The target is an archaeal PaaI family thioesterase: MANDETNSATNASPSTSPFSQPPEFSGIAKAMKIEPHSWNQGKVSVQVLVTKEHTNKGGVVHGGLTTMLLDMALGGALVSTLKLEEWCATTALNVNFLDAGQVGDHLISSGRIVRRGRNVAHLAGEVVNQNGRVIASASGTWAIWNKRPSNLPLRKSE

The starting binder is: SVDAQIADLVDIIAEVALQFTPDQAGEFADYLPGYASEKYGIDTSTKKGRKDFNRRLAKQLRKKIKKTTDPEVKAFLEALLREAEKRAAQ

Here is the predicted structure of the unmutated complex.
Amino acid sequence: MANDETNSATNASPSTSPFSQPPEFSGIAKAMKIEPHSWNQGKVSVQVLVTKEHTNKGGVVHGGLTTMLLDMALGGALVSTLKLEEWCATTALNVNFLDAGQVGDHLISSGRIVRRGRNVAHLAGEVVNQNGRVIASASGTWAIWNKRPSNLPLRKSE
Amino acid sequence: SVDAQIADLVDIIAEVALQFTPDQAGEFADYLPGYASEKYGIDTSTKKGRKDFNRRLAKQLRKKIKKTTDPEVKAFLEALLREAEKRAAQ
Repeated sequence: MANDETNSATNASPSTSPFSQPPEFSGIAKAMKIEPHSWNQGKVSVQVLVTKEHTNKGGVVHGGLTTMLLDMALGGALVSTLKLEEWCATTALNVNFLDAGQVGDHLISSGRIVRRGRNVAHLAGEVVNQNGRVIASASGTWAIWNKRPSNLPLRKSE
Repeated sequence: SVDAQIADLVDIIAEVALQFTPDQAGEFADYLPGYASEKYGIDTSTKKGRKDFNRRLAKQLRKKIKKTTDPEVKAFLEALLREAEKRAAQ
């Protein structure tokens, strides 16, 4: 029983955040059929299988889908580390569109914490296709609060 | 007191409950002892301490559930109560 204390501390990474597992996606993410891919504290990825519904009128992946994948992956990386009372929101996202995505592509967007302070975090990431080609890259900032802002909707359902 | 601290914890849980579904209550229950130790200094480093924590958590969850009207919040708190009772009985 003495080792529970040491082992609990050693194995505490998943227990340091109630958000360290992928959430059930809803809203626009569900509508676009975006799914979790990998979920580790501070480093997550999401994925989508590209269909015609994801394309612009030129028949390639819409930049808005790519941007949404990046926002979810970068934001997810931060959310996966939050304490129970903490809330966050995107304050800046800068996207470089590097190549066109195509119908039938399997896009994986990865996000990671570059640096987290008390009230602001800097995140970075990219979108790659099934062949490892980088479709887009991004960096951005997220604000962090130590309690739920009374004027913001609930994260999951509103 | 420890009961007052756990009542505060249950209020926080209820505030964020809509972020979770009842099937996530088990993993959430695994997270709580570490959080309580960090936030309130409650000793959950031993099996005895975690068992006592879960007994007190179940007590405070029962009280909160009686005051809760939102059915989704209530469903999550009830699922969490079942997990706390299981861990208190081990």

All structures and effects described here are computational predictions, unconfirmed by experiment.

The first variant carries Y31M in the binder's second helix, where the tyrosine lies against target S15 through P18 and L84 and hydrogen-bonds to the L84 backbone. Introduce methionine and predicted binding declines, so the starting design remains the parent. The variant cannot be placed reliably on the target, which suggests that a flexible chain is a poor substitute for the broad phenolic ring.

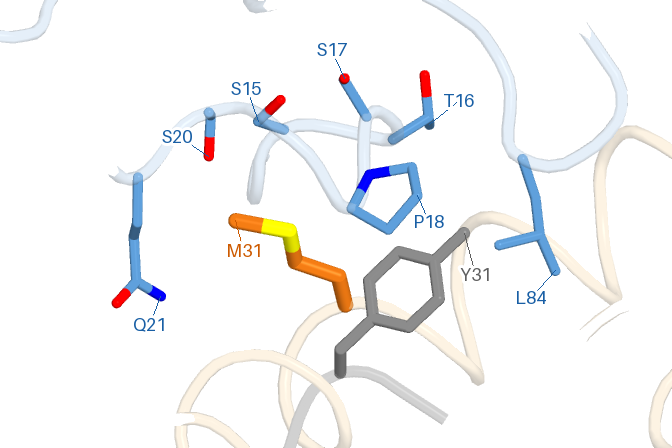
Y31M is shown with the old side chain gray, the new one orange, and target residues, including P18 and L84, blue. These views use one predicted model apiece and draw its polar contacts as dashes; the discussion ignores those that don't recur across predictions.

Q19Y replaces a first-helix glutamine that only grazes target W87. Once it is introduced, the design becomes a tighter binder in the prediction and takes over as parent. The tyrosine rests against target F19, P23 and V79 and hydrogen-bonds to the backbone of F19 and Q21, while binder Y31 loses target S15. The ring probably fills an underused nonpolar space, with its hydroxyl securing the target loop.

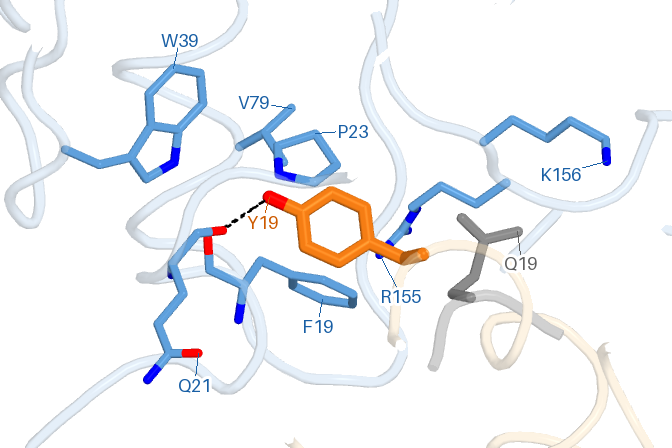
Q19Y is shown with target F19, Q21, P23 and V79.

Y31S removes the ring that covers target P18 and L84 and bonds to the L84 backbone. One would expect this variant to bind far more weakly than the parent. Again no dependable bound arrangement emerges. A hydroxyl apparently achieves little without the ring's reach and surface, and the tyrosine stays.

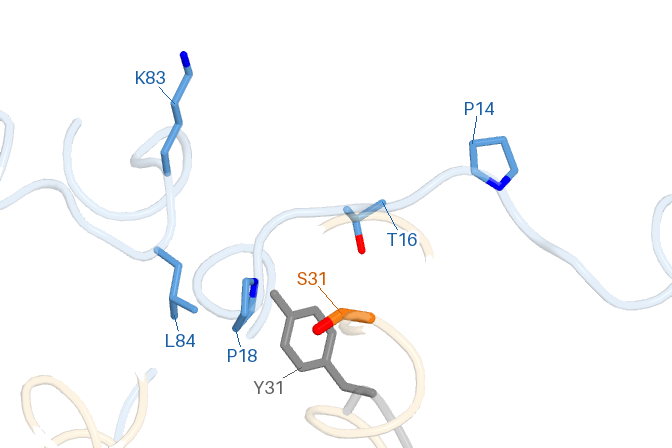
Y31S is shown with target T16, P18 and L84.

I12L alters a first-helix residue lying against target L84 and E85. With leucine in place, the modelled binder appears to outbind the parent, and the mutation is kept. Leucine touches the same residues, so the contacts do not explain the gain. It may simply suit the helix better than β-branched isoleucine.

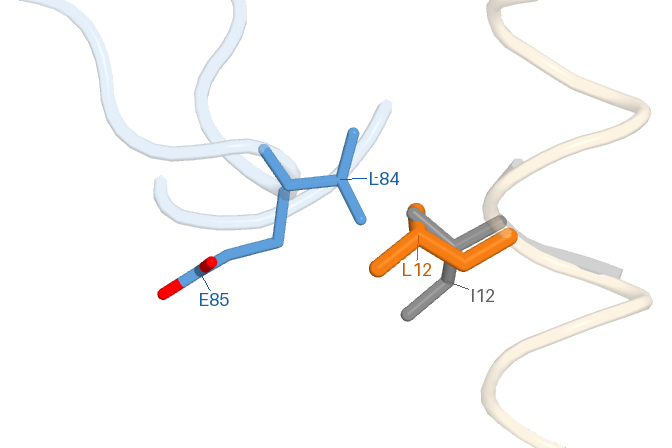
I12L is shown beside target L84 and E85.

The next variant combines I13V, A14V, E27I and K64S. Binder E27 hydrogen-bonds to target Q21, while I13 brushes target L84, A14 brushes R155 and S157, and K64 just reaches S157. According to the prediction, the set makes the binder worse at holding the target, and it is dropped. The binder repositions, I27 leans on Q21, the other new residues lack lasting contacts, and binder E15 meets target R148. The lost hydrogen bond may matter, but no mutation is isolated.

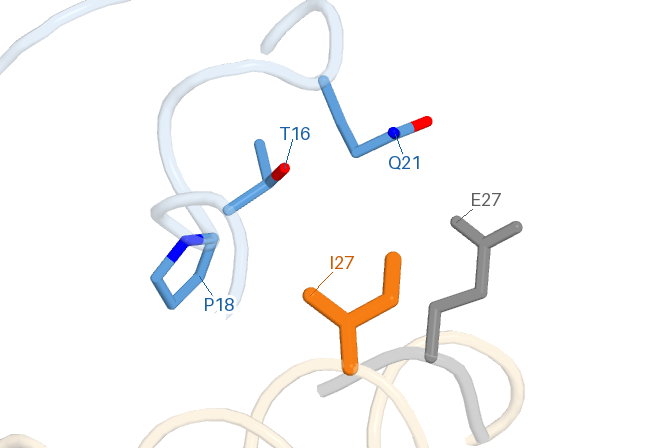
E27I is shown with target T16, P18 and Q21.

F20I changes the loop after the binder's first helix, where phenylalanine sits against target P18 and F19. Introduce isoleucine and the result is a decline in computed binding, so F20 stays. I20 keeps only F19, and the binder moves, bringing its Q24 against target Q21. The flat ring probably spans the proline and its aromatic neighbour better than a short, branched chain can.

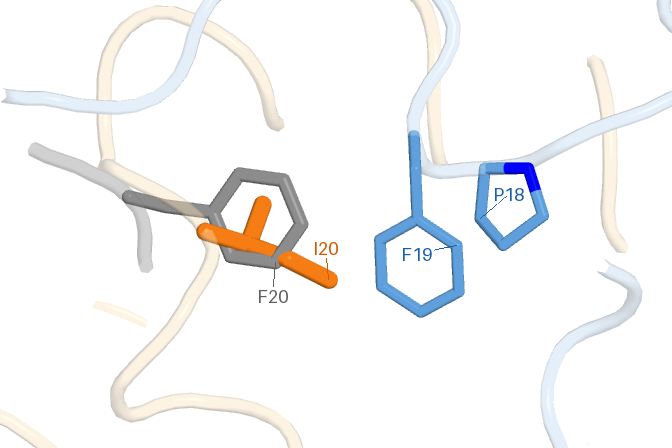
F20I is shown against target P18 and F19.

V16Q replaces a first-helix valine in marginal contact with target L84. Once glutamine is introduced, the design is predicted to become a much tighter binder, and it is the new parent. In an adjusted orientation, Q16 lies among target F19, L84 and W87 and hydrogen-bonds to the backbone of L84 and E86, while binder Y19 bonds to the target Q21 backbone. The longer chain likely delivers its amide to main-chain groups that valine cannot satisfy.

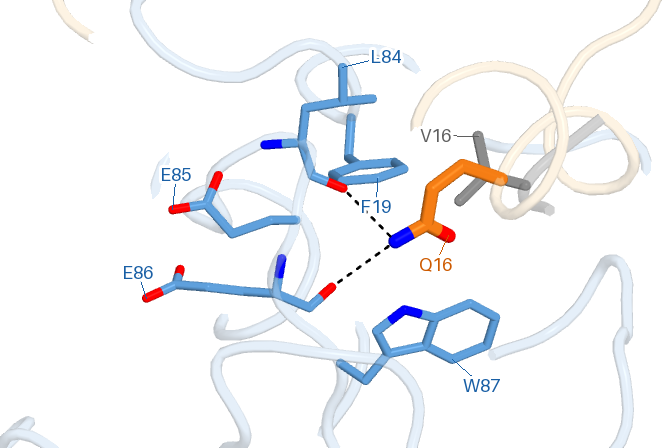
V16Q is shown among target F19, L84, E86 and W87.

Q16V reverses that mutation, in company with L18E, E27A and Y31I. In the parent, L18 touches target L154, E27 skims Q21, and Y31 covers S17 and P18. One would expect this variant to bind much more weakly, and the parent stands. V16 retains only target F19, E18 meets R155, and I31 meets T16 and P18. The displaced binder's Y19 loses target F19, Q21 and V79, though it gains a backbone bond to E24. Losing the glutamine plausibly explains part of the decline.

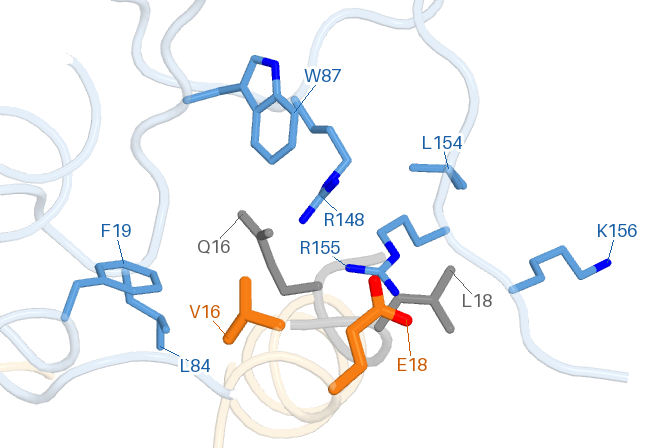
Q16V and L18E are shown with target F19, L84, L154 and R155.

K74R affects a fourth-helix lysine with no persistent target contact. With arginine in place, the binder appears to match the parent in predicted affinity. The arginine also stays clear of the target, the likely reason it is tolerated, and it is not adopted.

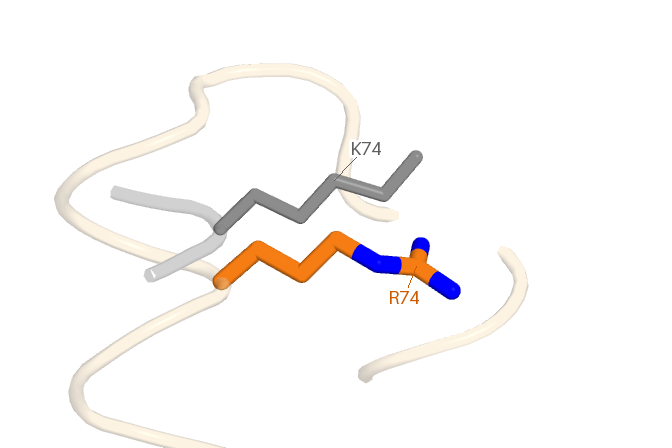
K74R is shown with no target residue near enough to draw.

L9Q, L18I, E27A and E72D come together. Binder L9 and E27 lightly touch target L84 and Q21 respectively, L18 rests on L154, and E72 is off the interface. According to the prediction, they make the binder far worse at holding the target, and none is kept. I18 meets target R155 as the binder resettles. Its I13 and Y31 gain contact with target L84, but Q16 stops nestling against that residue and Y19 loses Q21 and V79. Disturbance of these anchors may be responsible, although it cannot be traced to one mutation.

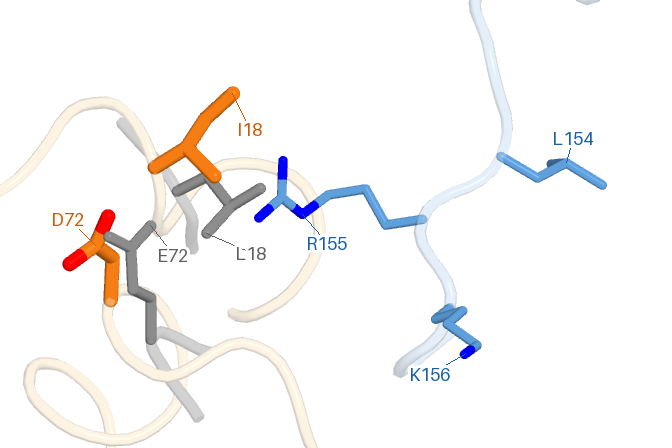
L18I and E72D are shown with target L154, R155 and K156.

Another variant joins F20Y, Q24L, E27Q and Y35H. Binder F20 covers target P18 and F19, Q24 bonds to the P22 backbone, E27 grazes Q21, and Y35 touches L84 and bonds to E85. Introduce all four and predicted binding falls steeply, leaving the parent unchanged. Q27 gains a bond to target S20 and joins L24 against Q21, but the mutated positions give up P18, P22 and E85. The binder also moves, pulling its Y19 from target F19, Q21 and V79. Together these losses probably outweigh the gains.

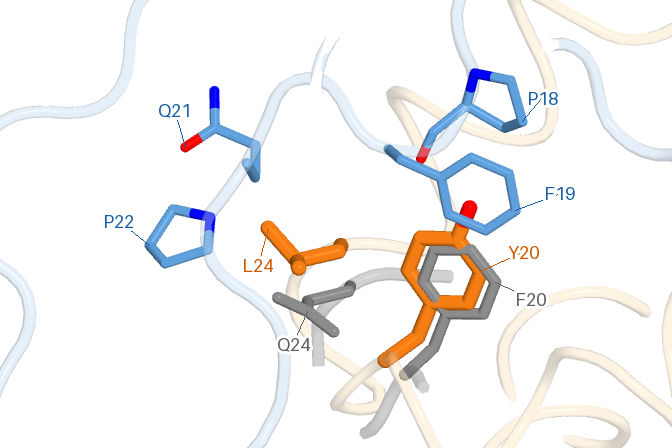
F20Y and Q24L are shown with target P18, F19, Q21 and P22.

T21A trims a binder loop threonine that rests against target E24. Once it is introduced, the modelled binder becomes neither tighter nor weaker, and threonine is retained. Alanine scarcely reaches E24, but a new main-chain hydrogen bond between that residue and binder Y19 may compensate.

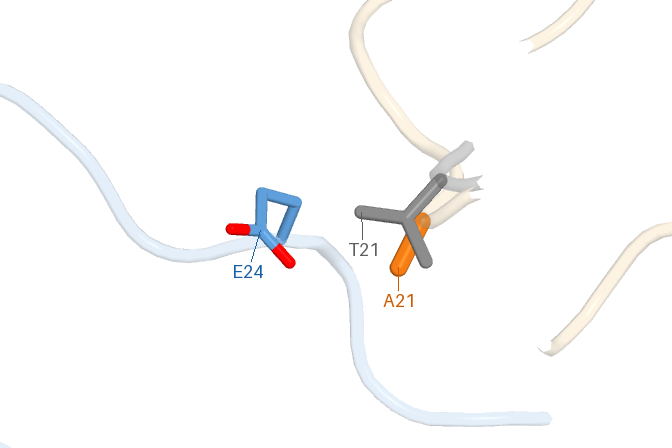
T21A is shown beside target E24.

Y31G removes the side chain lying over target S17 and P18. One would expect the variant to bind far more weakly than the parent, and it is discarded. Glycine makes no sustained contact, and binder Y19 loses target F19, Q21 and V79. The ring at position 31 seems to brace the wider interface, and glycine may also loosen the helix.

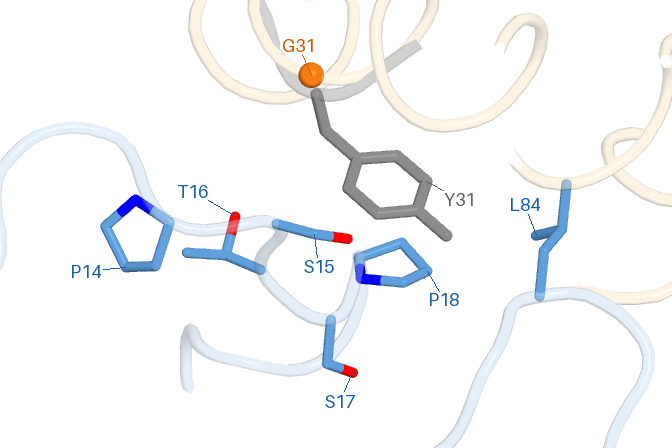
Y31G is shown with target S17, P18 and L84.

L12R puts a charge where leucine touches target L84 and E85. With it in place, the binder appears to equal the parent in computed binding, and leucine stays. R12 keeps only L84, while binder Y31 gains a bond to the L84 backbone and Y35 settles against E85. Arginine's aliphatic stem, which also lacks a β-branch, may stand in for leucine.

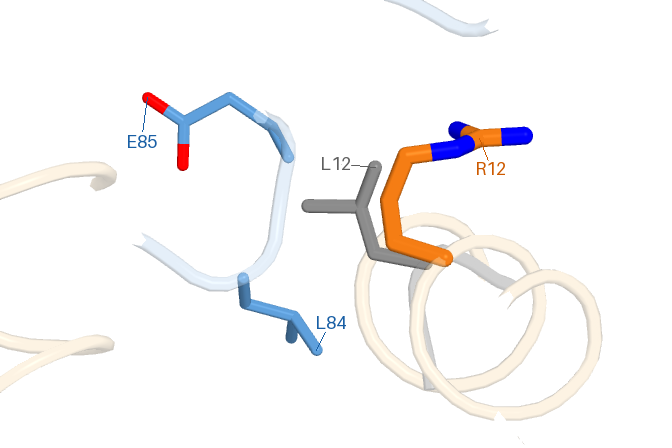
L12R is shown beside target L84 and E85.

Q24H, E27N and K39R on the second helix are combined with E72R. Binder Q24 bonds to the target P22 backbone, E27 and K39 just reach Q21 and E85 respectively, and E72 has no regular partner. According to the prediction, the set makes the binder better at holding the target, and all four pass into the parent. H24 keeps the P22 bond and lies against Q21, N27 hydrogen-bonds to Q21, and R39 forms a salt bridge with E85. R72 remains unengaged, and binder L18 meets target R155. Better polar pairing is a plausible cause, though the credit cannot be divided.

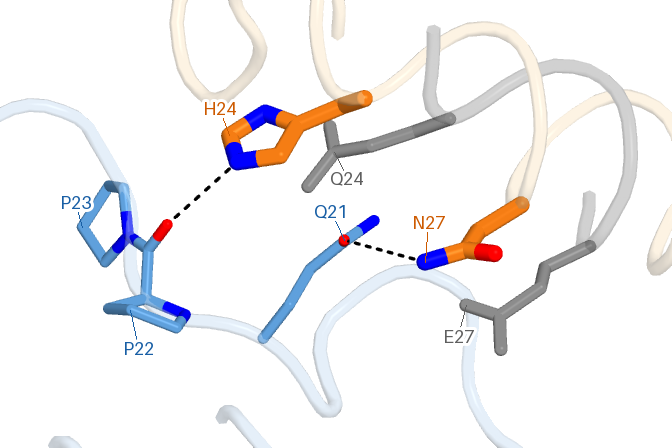
Q24H and E27N are shown with target Q21, P22 and P23.

E15F replaces a first-helix glutamate that makes a backbone hydrogen bond with target R155 and sits near the like-charged E158. Introduce phenylalanine and expected binding declines, so E15 stays. The ring finds target P153 and L154, but the binder moves, its L18 leaving R155 and its Y31 leaving S17. Accommodating the ring seems to cost more than any relief of charge repulsion returns.

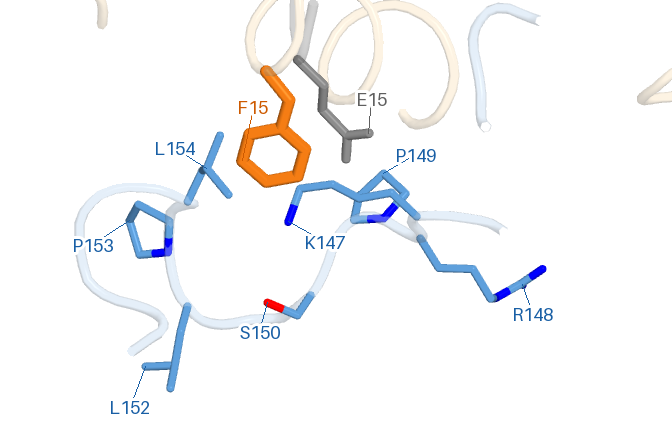
E15F is shown with target R148, P153 and L154.

I13P changes a first-helix residue in glancing contact with target L84. Once proline is introduced, the design becomes a much weaker binder in the prediction, and it is set aside. P13 brushes target K147 in a rearranged complex, where binder D8 pairs with target R148 but L12 loses L84 and E85. Proline lacks a backbone amide hydrogen and probably distorts the helix.

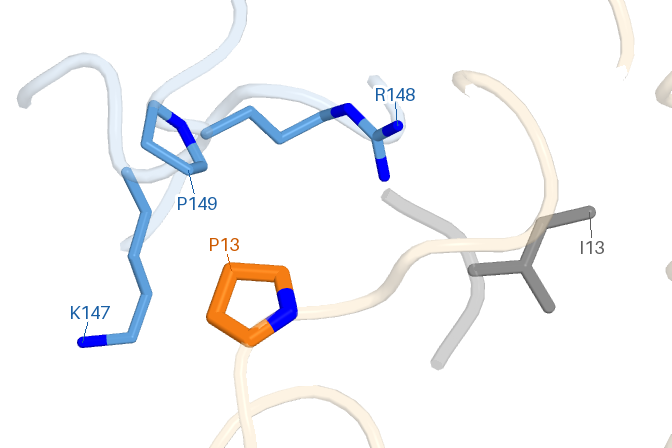
I13P is shown near target K147, R148 and P149, with the parent superimposed on the variant.

K64E reverses the charge of a third-helix lysine that has no stable target contact in this parent. One would expect the variant to bind about as tightly, and lysine is retained. E64 forms salt bridges with target R155 and K156, while binder L18 loses R155. That loss, or the cost of stripping water from the charges, may cancel the benefit.

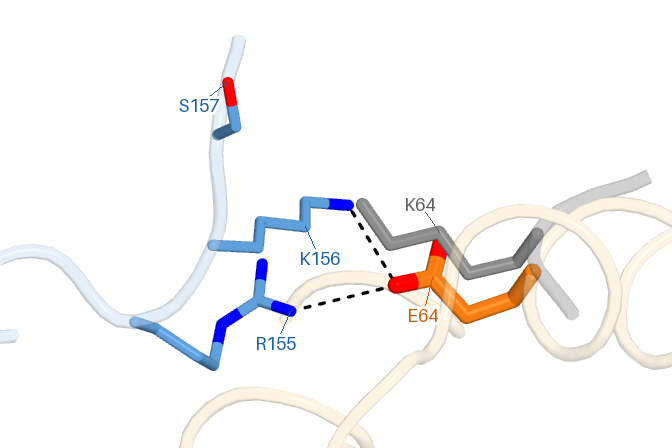
K64E is shown with target R155, K156 and S157.

The best design carries I12L, V16Q, Q19Y, Q24H, E27N, K39R and E72R. Its interface is modelled with confidence, and it is predicted to bind far better than the starting binder.

Its sequence is: SVDAQIADLVDLIAEQALYFTPDHAGNFADYLPGYASERYGIDTSTKKGRKDFNRRLAKQLRKKIKKTTDPRVKAFLEALLREAEKRAAQ

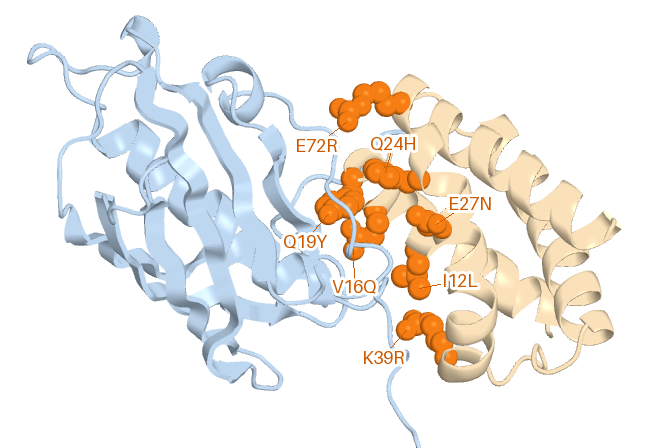
The final complex shows the target in pale blue, the binder in pale orange, and side chains that differ from the start as orange spheres.

The predictions favor a binder that grips two target loops, one around P18 to P23 and the other around L84 and E85, with side chains that both cover nonpolar surface and hydrogen-bond to the backbone. Glutamine at binder position 16 and tyrosine at 19 are the clearest examples. Tyrosine at 31 and phenylalanine at 20 supply rings against target P18 and outperform every single replacement tried. Binder F28 and Y35 add aromatic cover over target L84, although neither is varied alone. Position 12 prefers leucine to isoleucine and tolerates arginine.

Around this core, the favored design places H24 and N27 against target Q21, R39 against E85 and E38 against K83, though their separate contributions are unknown. The predictions weigh against shrinking the aromatic anchors, putting proline in the first helix, placing phenylalanine at position 15, and making combinations that dislodge binder Y19. An added contact, even a salt bridge, need not improve predicted binding, and is best judged alongside the contacts it displaces.